Scientist: The catalytic tyrosine is the landmark of this site on our target, 3-hydroxyacyl-CoA dehydrogenase type-2.

The target sequence is: MVGLVTGGSSGLGCATVERLVQNGASAVILDLPSSDGAALAEKLGSAVVLLAFPQVTSEADVQSAVSLAREKFGKLDLAVNCAGIAVAFKTYNFKKDLPHSLEDFQREHRRNLQRDPPGGGEMGKNEPDADGHRGCIINTASVAAFDGQVGQAAYSASKGGIVGMTLPIARDLAPMGIRVVTIAPGLFSTPLLAGLPEKVRSFLARQVPFPSRLGDPAEFAHLVTSLAENPMINGEVIRLDGAIRMQP

The starting design, a 67-residue minibinder, is: MTYEEAKELRELLIKAYPFFADIVAGSDSPKNKYPDSDPNQAELVAFLMKLIIKEYKEELKELEKQQ

Computed backbone of the complex, before any changes:
């Protein structure tokens, strides 16, 4: 198995790369030059290669990562987008509650589609297995996309774009044997949260009904590899959040 | 939770909130200040902090009446 992991140098992406290698897979990390990706690739050895670019959103940069996967490892079976849904957020920032224009909205949709198809095109070149399976694309969202819908319709529409496109894209790619799944993680124990005061971290952990703690990045990676191995999971959005809901 | 504990927690959240909001707002910019930060996690944290800051304002009013 050969995976491409965007945002693979830290947090959930790092755990994903580590689990892929532990399971005998190879990985291309696509991340920023300022990341710890080089150290991670060195630690994990020849199974991992880093491709560092200033912006993961560049079509050329993603295309280069896809080409590197074929050049170095001969195929691409899995794409995990941990650099995520927040890039689509530009058109509907917190300070501007409404879409700027129909043209801006259409431009945002085109960008979101471009993120998924480049990995899909390369996977389409694979020989299908006995069931016709060629590859899997896993996108990362946030539980905020679901829980925000109740209180802020325009904001929820902006955040729901990637979630809402999961099933249509899966149906578009189904004739090629390519699956598309979205994970919406809750609160995870990542370097970002490690800097919070313990009282704040403990309080956030208690918002999780069970297991009443922050998620472990290894639990996210476990779901990623489970989704990659289970062909019957397709076109679905999975909350991985311990039943957290964004209300008192 | 006591009045003092609720007040302290709310003050910590107010202090921390702008950092996470800035990560989200800058995450798709060429001049992103926090390129190594996970914007999805920052967004979730910012949203929860905002809700709790609002909720605890009302909680503190109720605890104050019981003093």
């Amino acid at each position: 198995m050969v995976g491409l992991v965007t945002g693979g140098s830290s947090g959930l992406g790092c755990a994903t790369v580590e689990r892929l290698v532990q399971n005998g897979a190879s990985a291309v990390i696509l991340d920023l030059p300022s990341s710890d990706g080089a150290a991670l690739a060195e630690k994990l050895g020849s199974a991992v290669v880093l491709l560092a670019f200033p912006q993961v959103t560049s079509e050329a940069d993603v295309q280069s990562a896809v080409s590197l996967a074929r050049e170095k490892f001969g195929k691409l079976d899995l794409a995990v987008n941990c650099a995520g849904i927040a890039v689509a957020f530009k058109t509907y920032n917190f300070k501007k509650d409404l879409p700027h224009s129909l043209e801006d909205f259409q431009r945002e949709h085109r960008r979101n589609l471009q993120r998924d198809p480049p990995g899909g095109g390369e996977m389409g070149k694979n020989e299908p297995d006995a069931d016709g399976h060629r590859g899997c694309i896993i996108n990362t969202a946030s539980v905020a996309a679901f829980d925000g819908q109740v209180g802020q319709a325009a904001y929820s529409a902006s955040k729901g774009g990637i979630v809402g496109m999961t099933l249509p894209i899966a149906r578009d790619l189904a004739p090629m044997g390519i699956r598309v799944v979205t994970i919406a993680p809750g609160l995870f124990s990542t370097p970002l949260l490690a800097g919070l005061p313990e009282k704040v971290r403990s309080f956030l952990a208690r918002q999780v009904p069970f297991p009443s703690r922050l998620g472990d990045p290894a639990e996210f990676a476990h779901l990623v590899t489970s989704l990659a191995e289970n062909p019957m999971i397709n076109g679905e959005v999975i909350r991985l959040d311990g039943a957290i809901r964004m209300q008192p | 939770m006591t009045y003092e504990e609720a007040k302290e927690l709310r003050e910590l959240l107010i202090k921390a909130y702008p950092f996470f909001a800035d990560i989200v707002a800058g995450s798709d910019s060429p001049k992103n200040k926090y390129p190594d930060s996970d914007p999805n996690q920052a967004e979730l944290v910012a949203f929860l902090m905002k809700l709790i800051i609002k909720e605890y304002k009302e909680e503190l009013k109720e605890l104050e009446k019981q003093q």

Where does it sit?

Colleague: It has no reliable placement on the target. Every structure and outcome here is a computed prediction, judged at the interface, and none is measured.

Scientist: Take the binder edit D38E, in its second helix. Is predicted binding stronger or weaker?

Colleague: Weaker, so the start remains the running best. Glutamate keeps the charge and adds length, but neither design docks clearly enough for contacts to explain the loss.

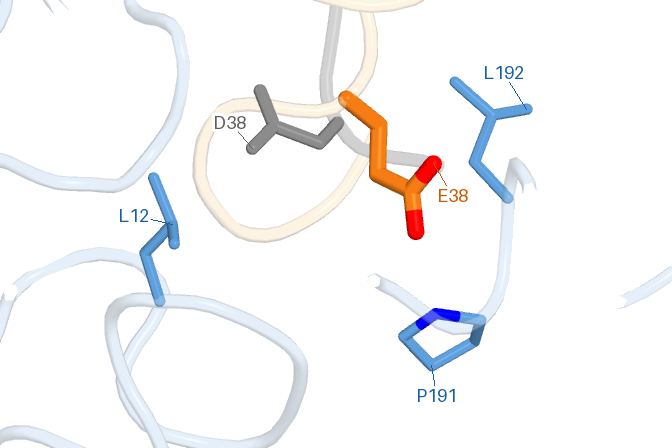
D38E near target L12, P191 and L192, with the old side chain gray, the new one orange and target residues blue. The close-ups each come from a single predicted structure, whose polar contacts are dashed; a bond that most other predictions lack is treated as absent in the text.

Scientist: A16Y/P35T/D36A alters the first helix, the loop and the second helix, at positions with no established contacts. Is it predicted to outperform the running best?

Colleague: It is, and it becomes the running best, with a defined pose. Binder Y16 rests against target L196 and P197, and binder T35 against target S9 and S10. Binder A36 touches target A83 and hydrogen bonds through its backbone to target D31 and G84. Adding a ring on a nonpolar patch and removing an acid near D31 could both help, but the edits cannot be credited separately.

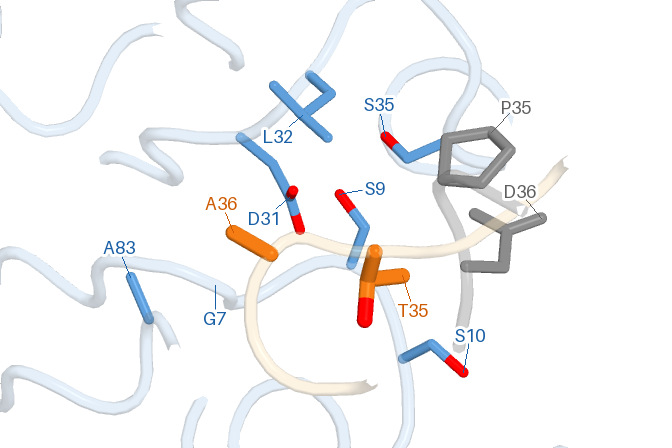
D36A and P35T near target S9, S10, D31 and A83, with the designs superimposed.

Scientist: Binder T35 touches target S9 and S10, binder F47 lies against target G151 and Q152, and binder K50 has no steady partner. Does T35P/F47M/K50E weaken predicted binding?

Colleague: Yes, greatly, and the pose becomes uncertain. Proline may constrain the loop, while the other edits remove a ring and reverse a charge. Any of them could contribute.

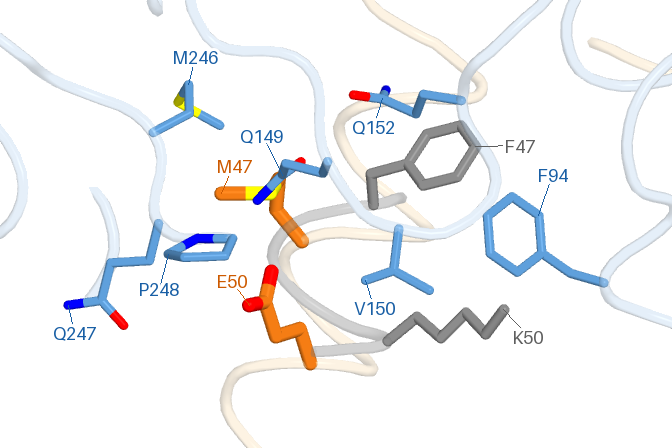
F47M and K50E near target F94, Q149 and Q152, with the designs superimposed.

Scientist: Binder E8 forms a salt bridge with target K199, and binder A36 sits among target D31, A83 and G84. Which way does E8D/A36R move predicted binding?

Colleague: Downward, with no dependable pose. Aspartate may be too short for the salt bridge, or arginine too large where the backbones approach so closely.

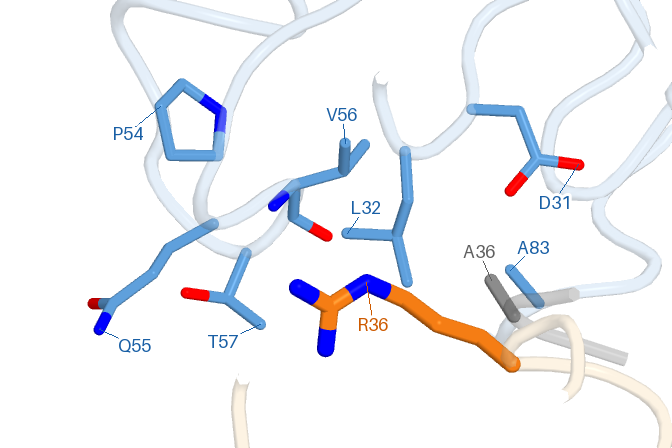
A36R near target D31, L32 and A83.

Scientist: Besides that salt bridge from E8, binder L9 meets target F203, and binder F20 covers target L192, L193 and L196. What is the expected effect of E8P/L9V/F20L?

Colleague: Diminished binding, and the placement is unresolved. Proline removes the charge and can disrupt the helix, while the two smaller side chains may cover the nonpolar surface less well.

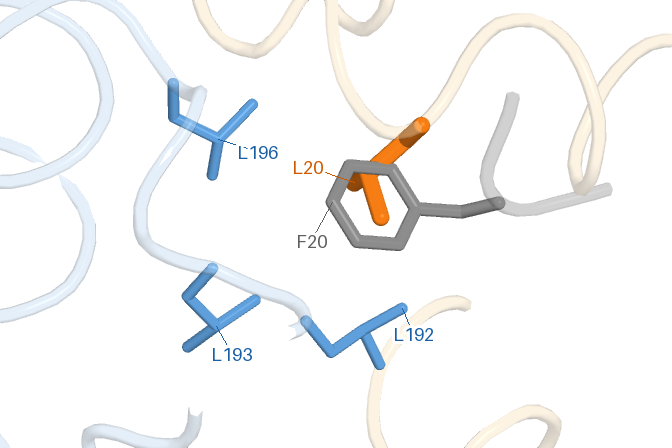
F20L near target L192, L193 and L196, with the designs superimposed.

Scientist: Binder V24 grazes target A88, and binder S37 brushes the target around S10 and C82. Binder E43 leans on target Y155, and binder F47 on target G151 and Q152. Would V24E/S37T/E43N/F47A tighten or loosen the modelled grip?

Colleague: Loosen it considerably, leaving no clear pose. Losing the large ring is a possible cause, though four simultaneous edits leave that open.

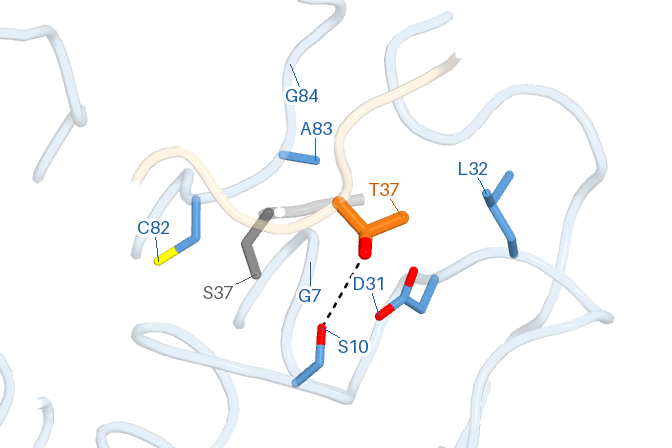
S37T near target G7, S10, C82 and A83.

Scientist: Binder P39, early in the second helix, only skims target I85. With P39I, is predicted binding stronger or weaker?

Colleague: Stronger, making this the running best, although I39 has no steady target contact. Elsewhere, binder L13 gains target F203, binder V24 gains target F94, and binder Y17 hydrogen bonds to the backbone of F94. Binder T35 loses target S10, and binder A36 loses its hydrogen bonds to target D31 and G84. The benefit seems indirect: replacing proline may let the helix settle differently.

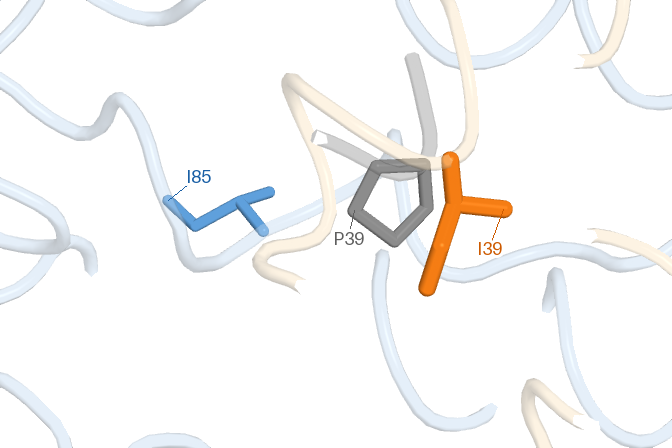
P39I near target I85.

Scientist: Binder D22 now pairs with target K95, and binder V24 and E43 touch target F94, with E43 also hydrogen bonding to target T91. Binder L48 meets target Q207. Is D22K/V24Q/E43T/L48Q predicted to outperform the running best?

Colleague: No, it is on par and is not kept. Binder T43 touches target Y155, and binder Q48 hydrogen bonds to target Q207. Binder E5 and N40 gain hydrogen bonds too, but the K95 salt bridge and several contacts with F94 disappear. The gains and losses plausibly cancel.

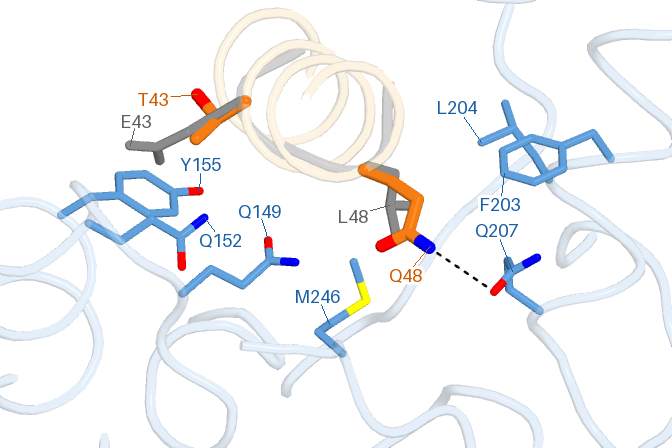
L48Q and E43T near target Y155, Q207 and M246.

Scientist: Binder S27, in the loop, just reaches target K90, and binder S37 shares a backbone hydrogen bond with target C82. Does S27Y/S37V weaken predicted binding?

Colleague: No, it strengthens it, and both edits carry forward. Binder Y27 lies against K90. Binder V37 keeps the backbone bond and nestles among target L12, C82 and T140. Valine probably fills a small, largely nonpolar pocket better than serine, though the tyrosine may also contribute.

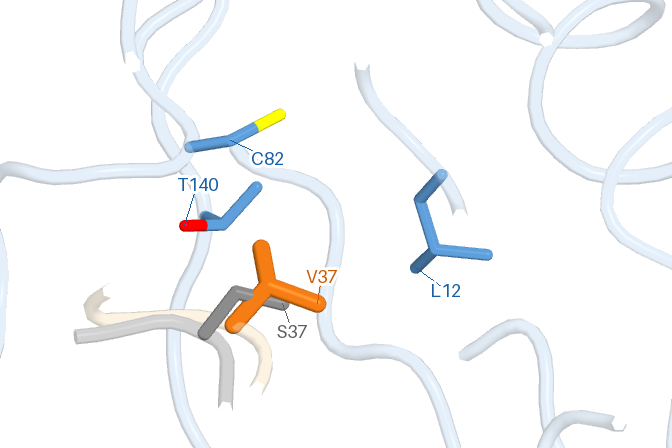
S37V near target L12, C82 and T140.

Scientist: Binder Y17 hydrogen bonds to the backbone of target F94, and binder I52 touches target F203. In which direction does Y17F/I52V shift predicted binding?

Colleague: In neither, so the running best stands. Binder F17 rests on F94 without the bond, binder V52 still reaches F203, and binder F47 and L51 gain some packing. That hydrogen bond appears dispensable or compensated.

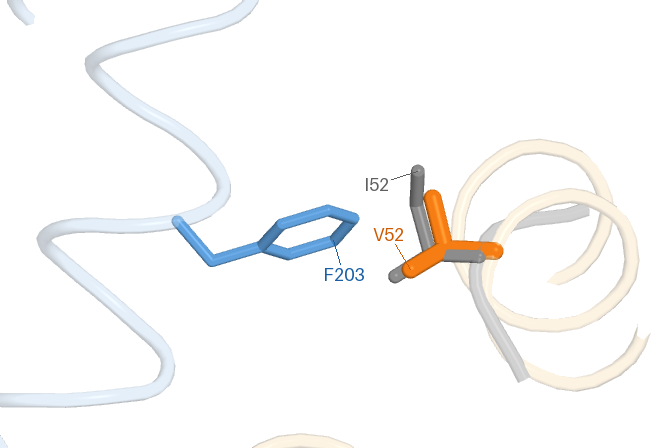
I52V beside target F203.

Scientist: Binder F19 touches target L192, binder F47 sits against target F94, Q149 and M246, and binder K50 forms a salt bridge with target D97. What should we expect from F19L/F47W/K50Y?

Colleague: Binding is expected to diminish. Binder W47 hydrogen bonds to Q149 but loses F94, while binder L19 and Y50 find no steady partners. The lost packing and salt bridge may outweigh the gains, which include a bond from binder N40 to target K159.

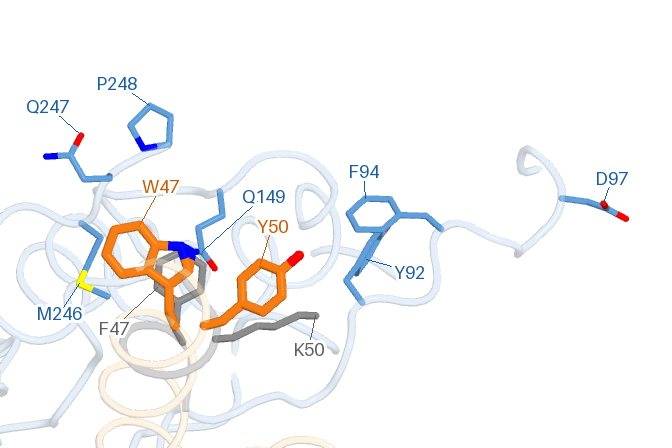
F47W and K50Y near target F94, D97, Q149 and M246.

Scientist: With binder F47 in that same spot, binder L51 grazes target M246 and Q247, binder I52 meets target F203, and binder R10 has no steady contact. Would R10Y/F47R/L51R/I52G tighten or loosen the modelled grip?

Colleague: Tighten it greatly, giving a new running best. Binder R47 hydrogen bonds to the backbones of target D147 and Q247 while lying along target Q149 and M246. Binder R51 also bonds to Q247. Binder Y10 has no steady partner, and binder G52 hardly reaches F203.

Other contacts shift too. Binder L9, N40 and L48 gain target K199, K159 and L204 respectively, while binder Y27 leaves target K90, and binder A36 and V37 each give up an interaction. Arginine suits exposed backbone oxygens, but the gain could also come from the binder reseating itself.

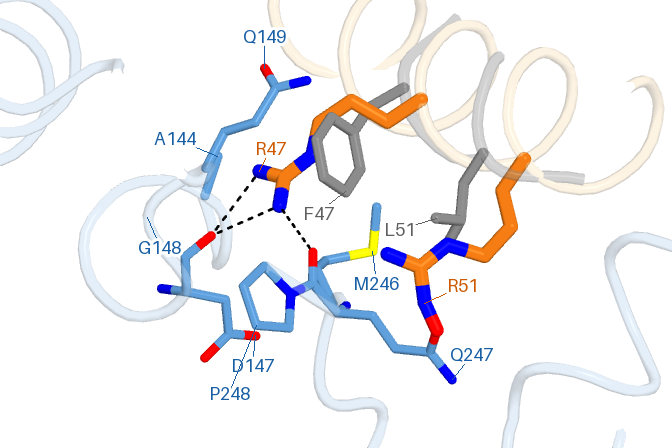
F47R and L51R near target D147, Q149, M246 and Q247.

Scientist: Binder N32, in the loop, has no steady contact, and binder D38 brushes target L192. Is predicted binding stronger or weaker with N32S/D38E?

Colleague: Neither; it is about equal, and the edits are dropped. Binder S32 stays free, and binder E38 only skims target S10 and L192, probably too lightly to matter.

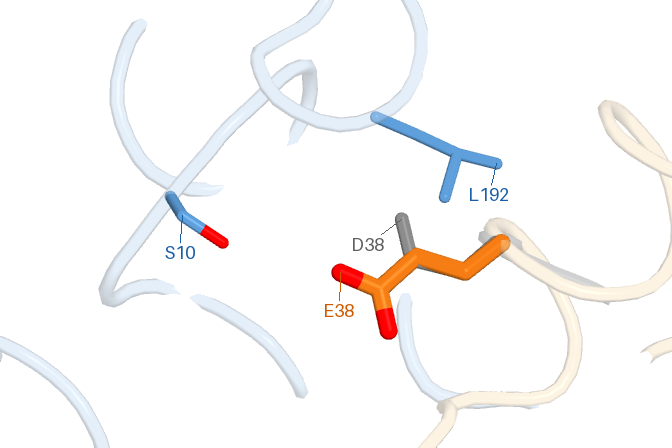
D38E near target S10 and L192.

Scientist: Is D38E alone, starting from that same light touch on target L192, predicted to outperform the running best?

Colleague: No, it is on par. Binder E38 again grazes target S10 and L192, and binder R51 gains a hydrogen bond to target Q207 without evident benefit. The same edit is unfavorable in the starting design, so its effect seems to depend on context.

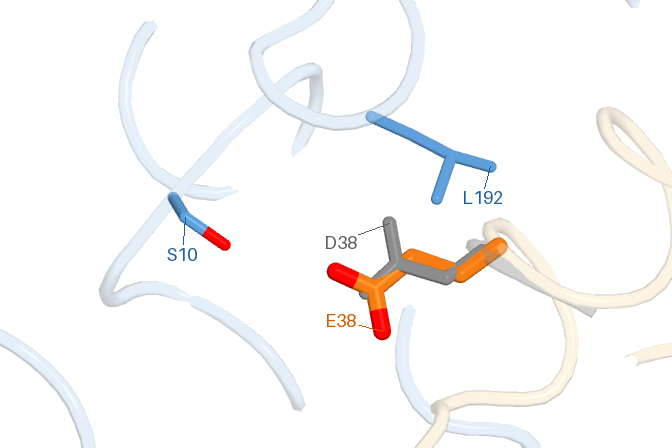
The single edit D38E beside target S10 and L192.

Scientist: Neither binder N32 nor K65, near the end of the second helix, holds a steady target contact. Does N32S/K65E weaken predicted binding?

Colleague: No, it looks unaffected. Binder S32 just reaches target L32, and binder A36 and V37 regain interactions with target A83 and C82. Binder E65 has no partner, which may be why the charge reversal is tolerated.

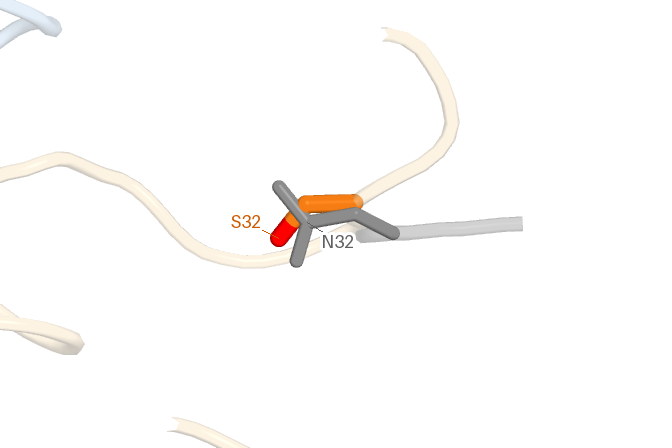
N32S, with no target residue close enough to be drawn.

Scientist: F19I/K65E combines that free position with binder F19, which rests on target L192. Which way does predicted binding go?

Colleague: It stays level. Binder I19 loses the contact and binder E65 makes none, suggesting that this ring contributes little.

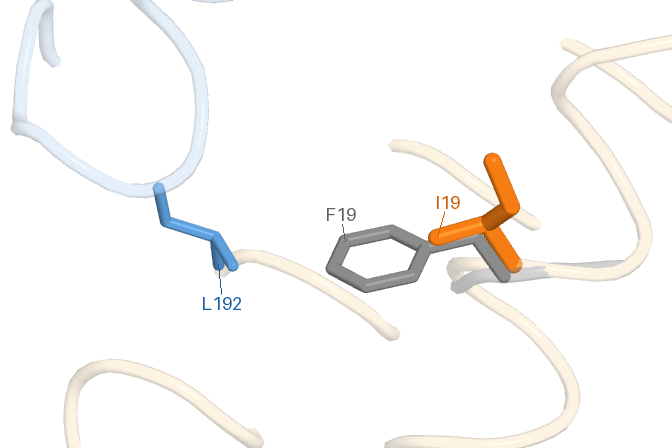
F19I near target L192.

Scientist: Binder R47 bonds to the backbones of target D147 and Q247, and binder R51 also bonds to Q247. What is the expected effect of R47T/R51A?

Colleague: Essentially none, and the running best stays. Binder T47 still touches target Q149 and M246, binder A51 has no steady contact, and the arginines' hydrogen bonds are gone. Those bonds therefore seem unlikely to explain the earlier large gain. Removing F47 or L51, or introducing G52 or Y10, may matter more, but no variant separates them.

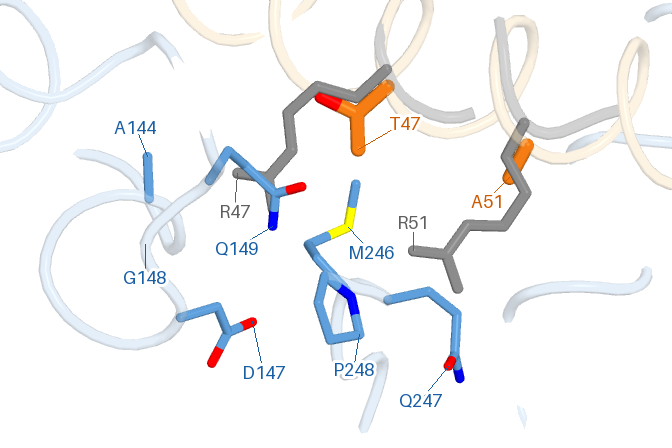
R47T and R51A near target D147, Q149, M246 and Q247.

Scientist: Would F19I alone, replacing the ring against target L192, tighten or loosen the modelled grip?

Colleague: Likely neither, so it is not kept. Binder I19 again has no steady contact. Neighboring binder F20 may cover L192 well enough.

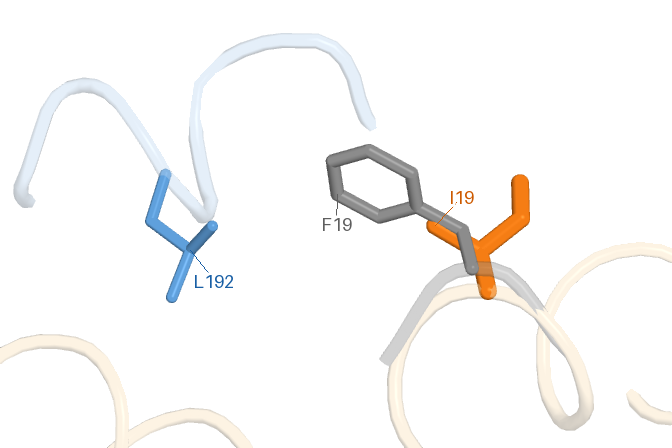
The single edit F19I beside target L192.

Scientist: Which design is best overall?

Colleague: The one that accumulates A16Y/P35T/D36A, P39I, S27Y/S37V and R10Y/F47R/L51R/I52G. It is predicted to bind far better than the start, with a confidently modelled interface.

Its sequence is: MTYEEAKELYELLIKYYPFFADIVAGYDSPKNKYTAVDINQAELVARLMKRGIKEYKEELKELEKQQ

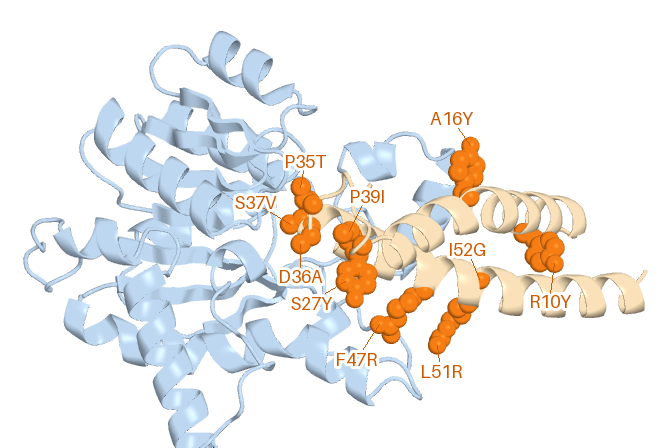
The whole final complex, with the target pale blue, the binder pale orange and side chains that differ from the start as orange spheres.

Scientist: So what does this target want from a binder?

Colleague: The predictions favor broad nonpolar coverage of the target from L192 to L204. Binder Y16 and F20 supply rings there, supported by L9, L12, L13, V45, L48 and Y56, while acidic binder E8 pairs with target K199. Binder L44 adds packing against target V143, L187 and M246. Several of these roles rest on the modelled contacts alone.

Around the start of the second helix, they favor compact residues: binder T35 and A36 by target A83 and G84, and binder V37 in the pocket at target C82. Isoleucine over proline at binder position 39 is the one improvement isolated to a single edit. Polar binder N40 and Q41 then hydrogen bond to the target's backbone, with N40 also reaching target K159, and binder E43 lies against target Y155.

At binder position 47, arginine or threonine can cover target Q149 and M246, and positions 19, 32, 38, 51 and 65 tolerate the replacements tried in the best design. The predictions argue against bulk at binder position 36, proline at 8 or 35, and smaller side chains at 9 and 20, although each of those warnings comes from edits made in combination.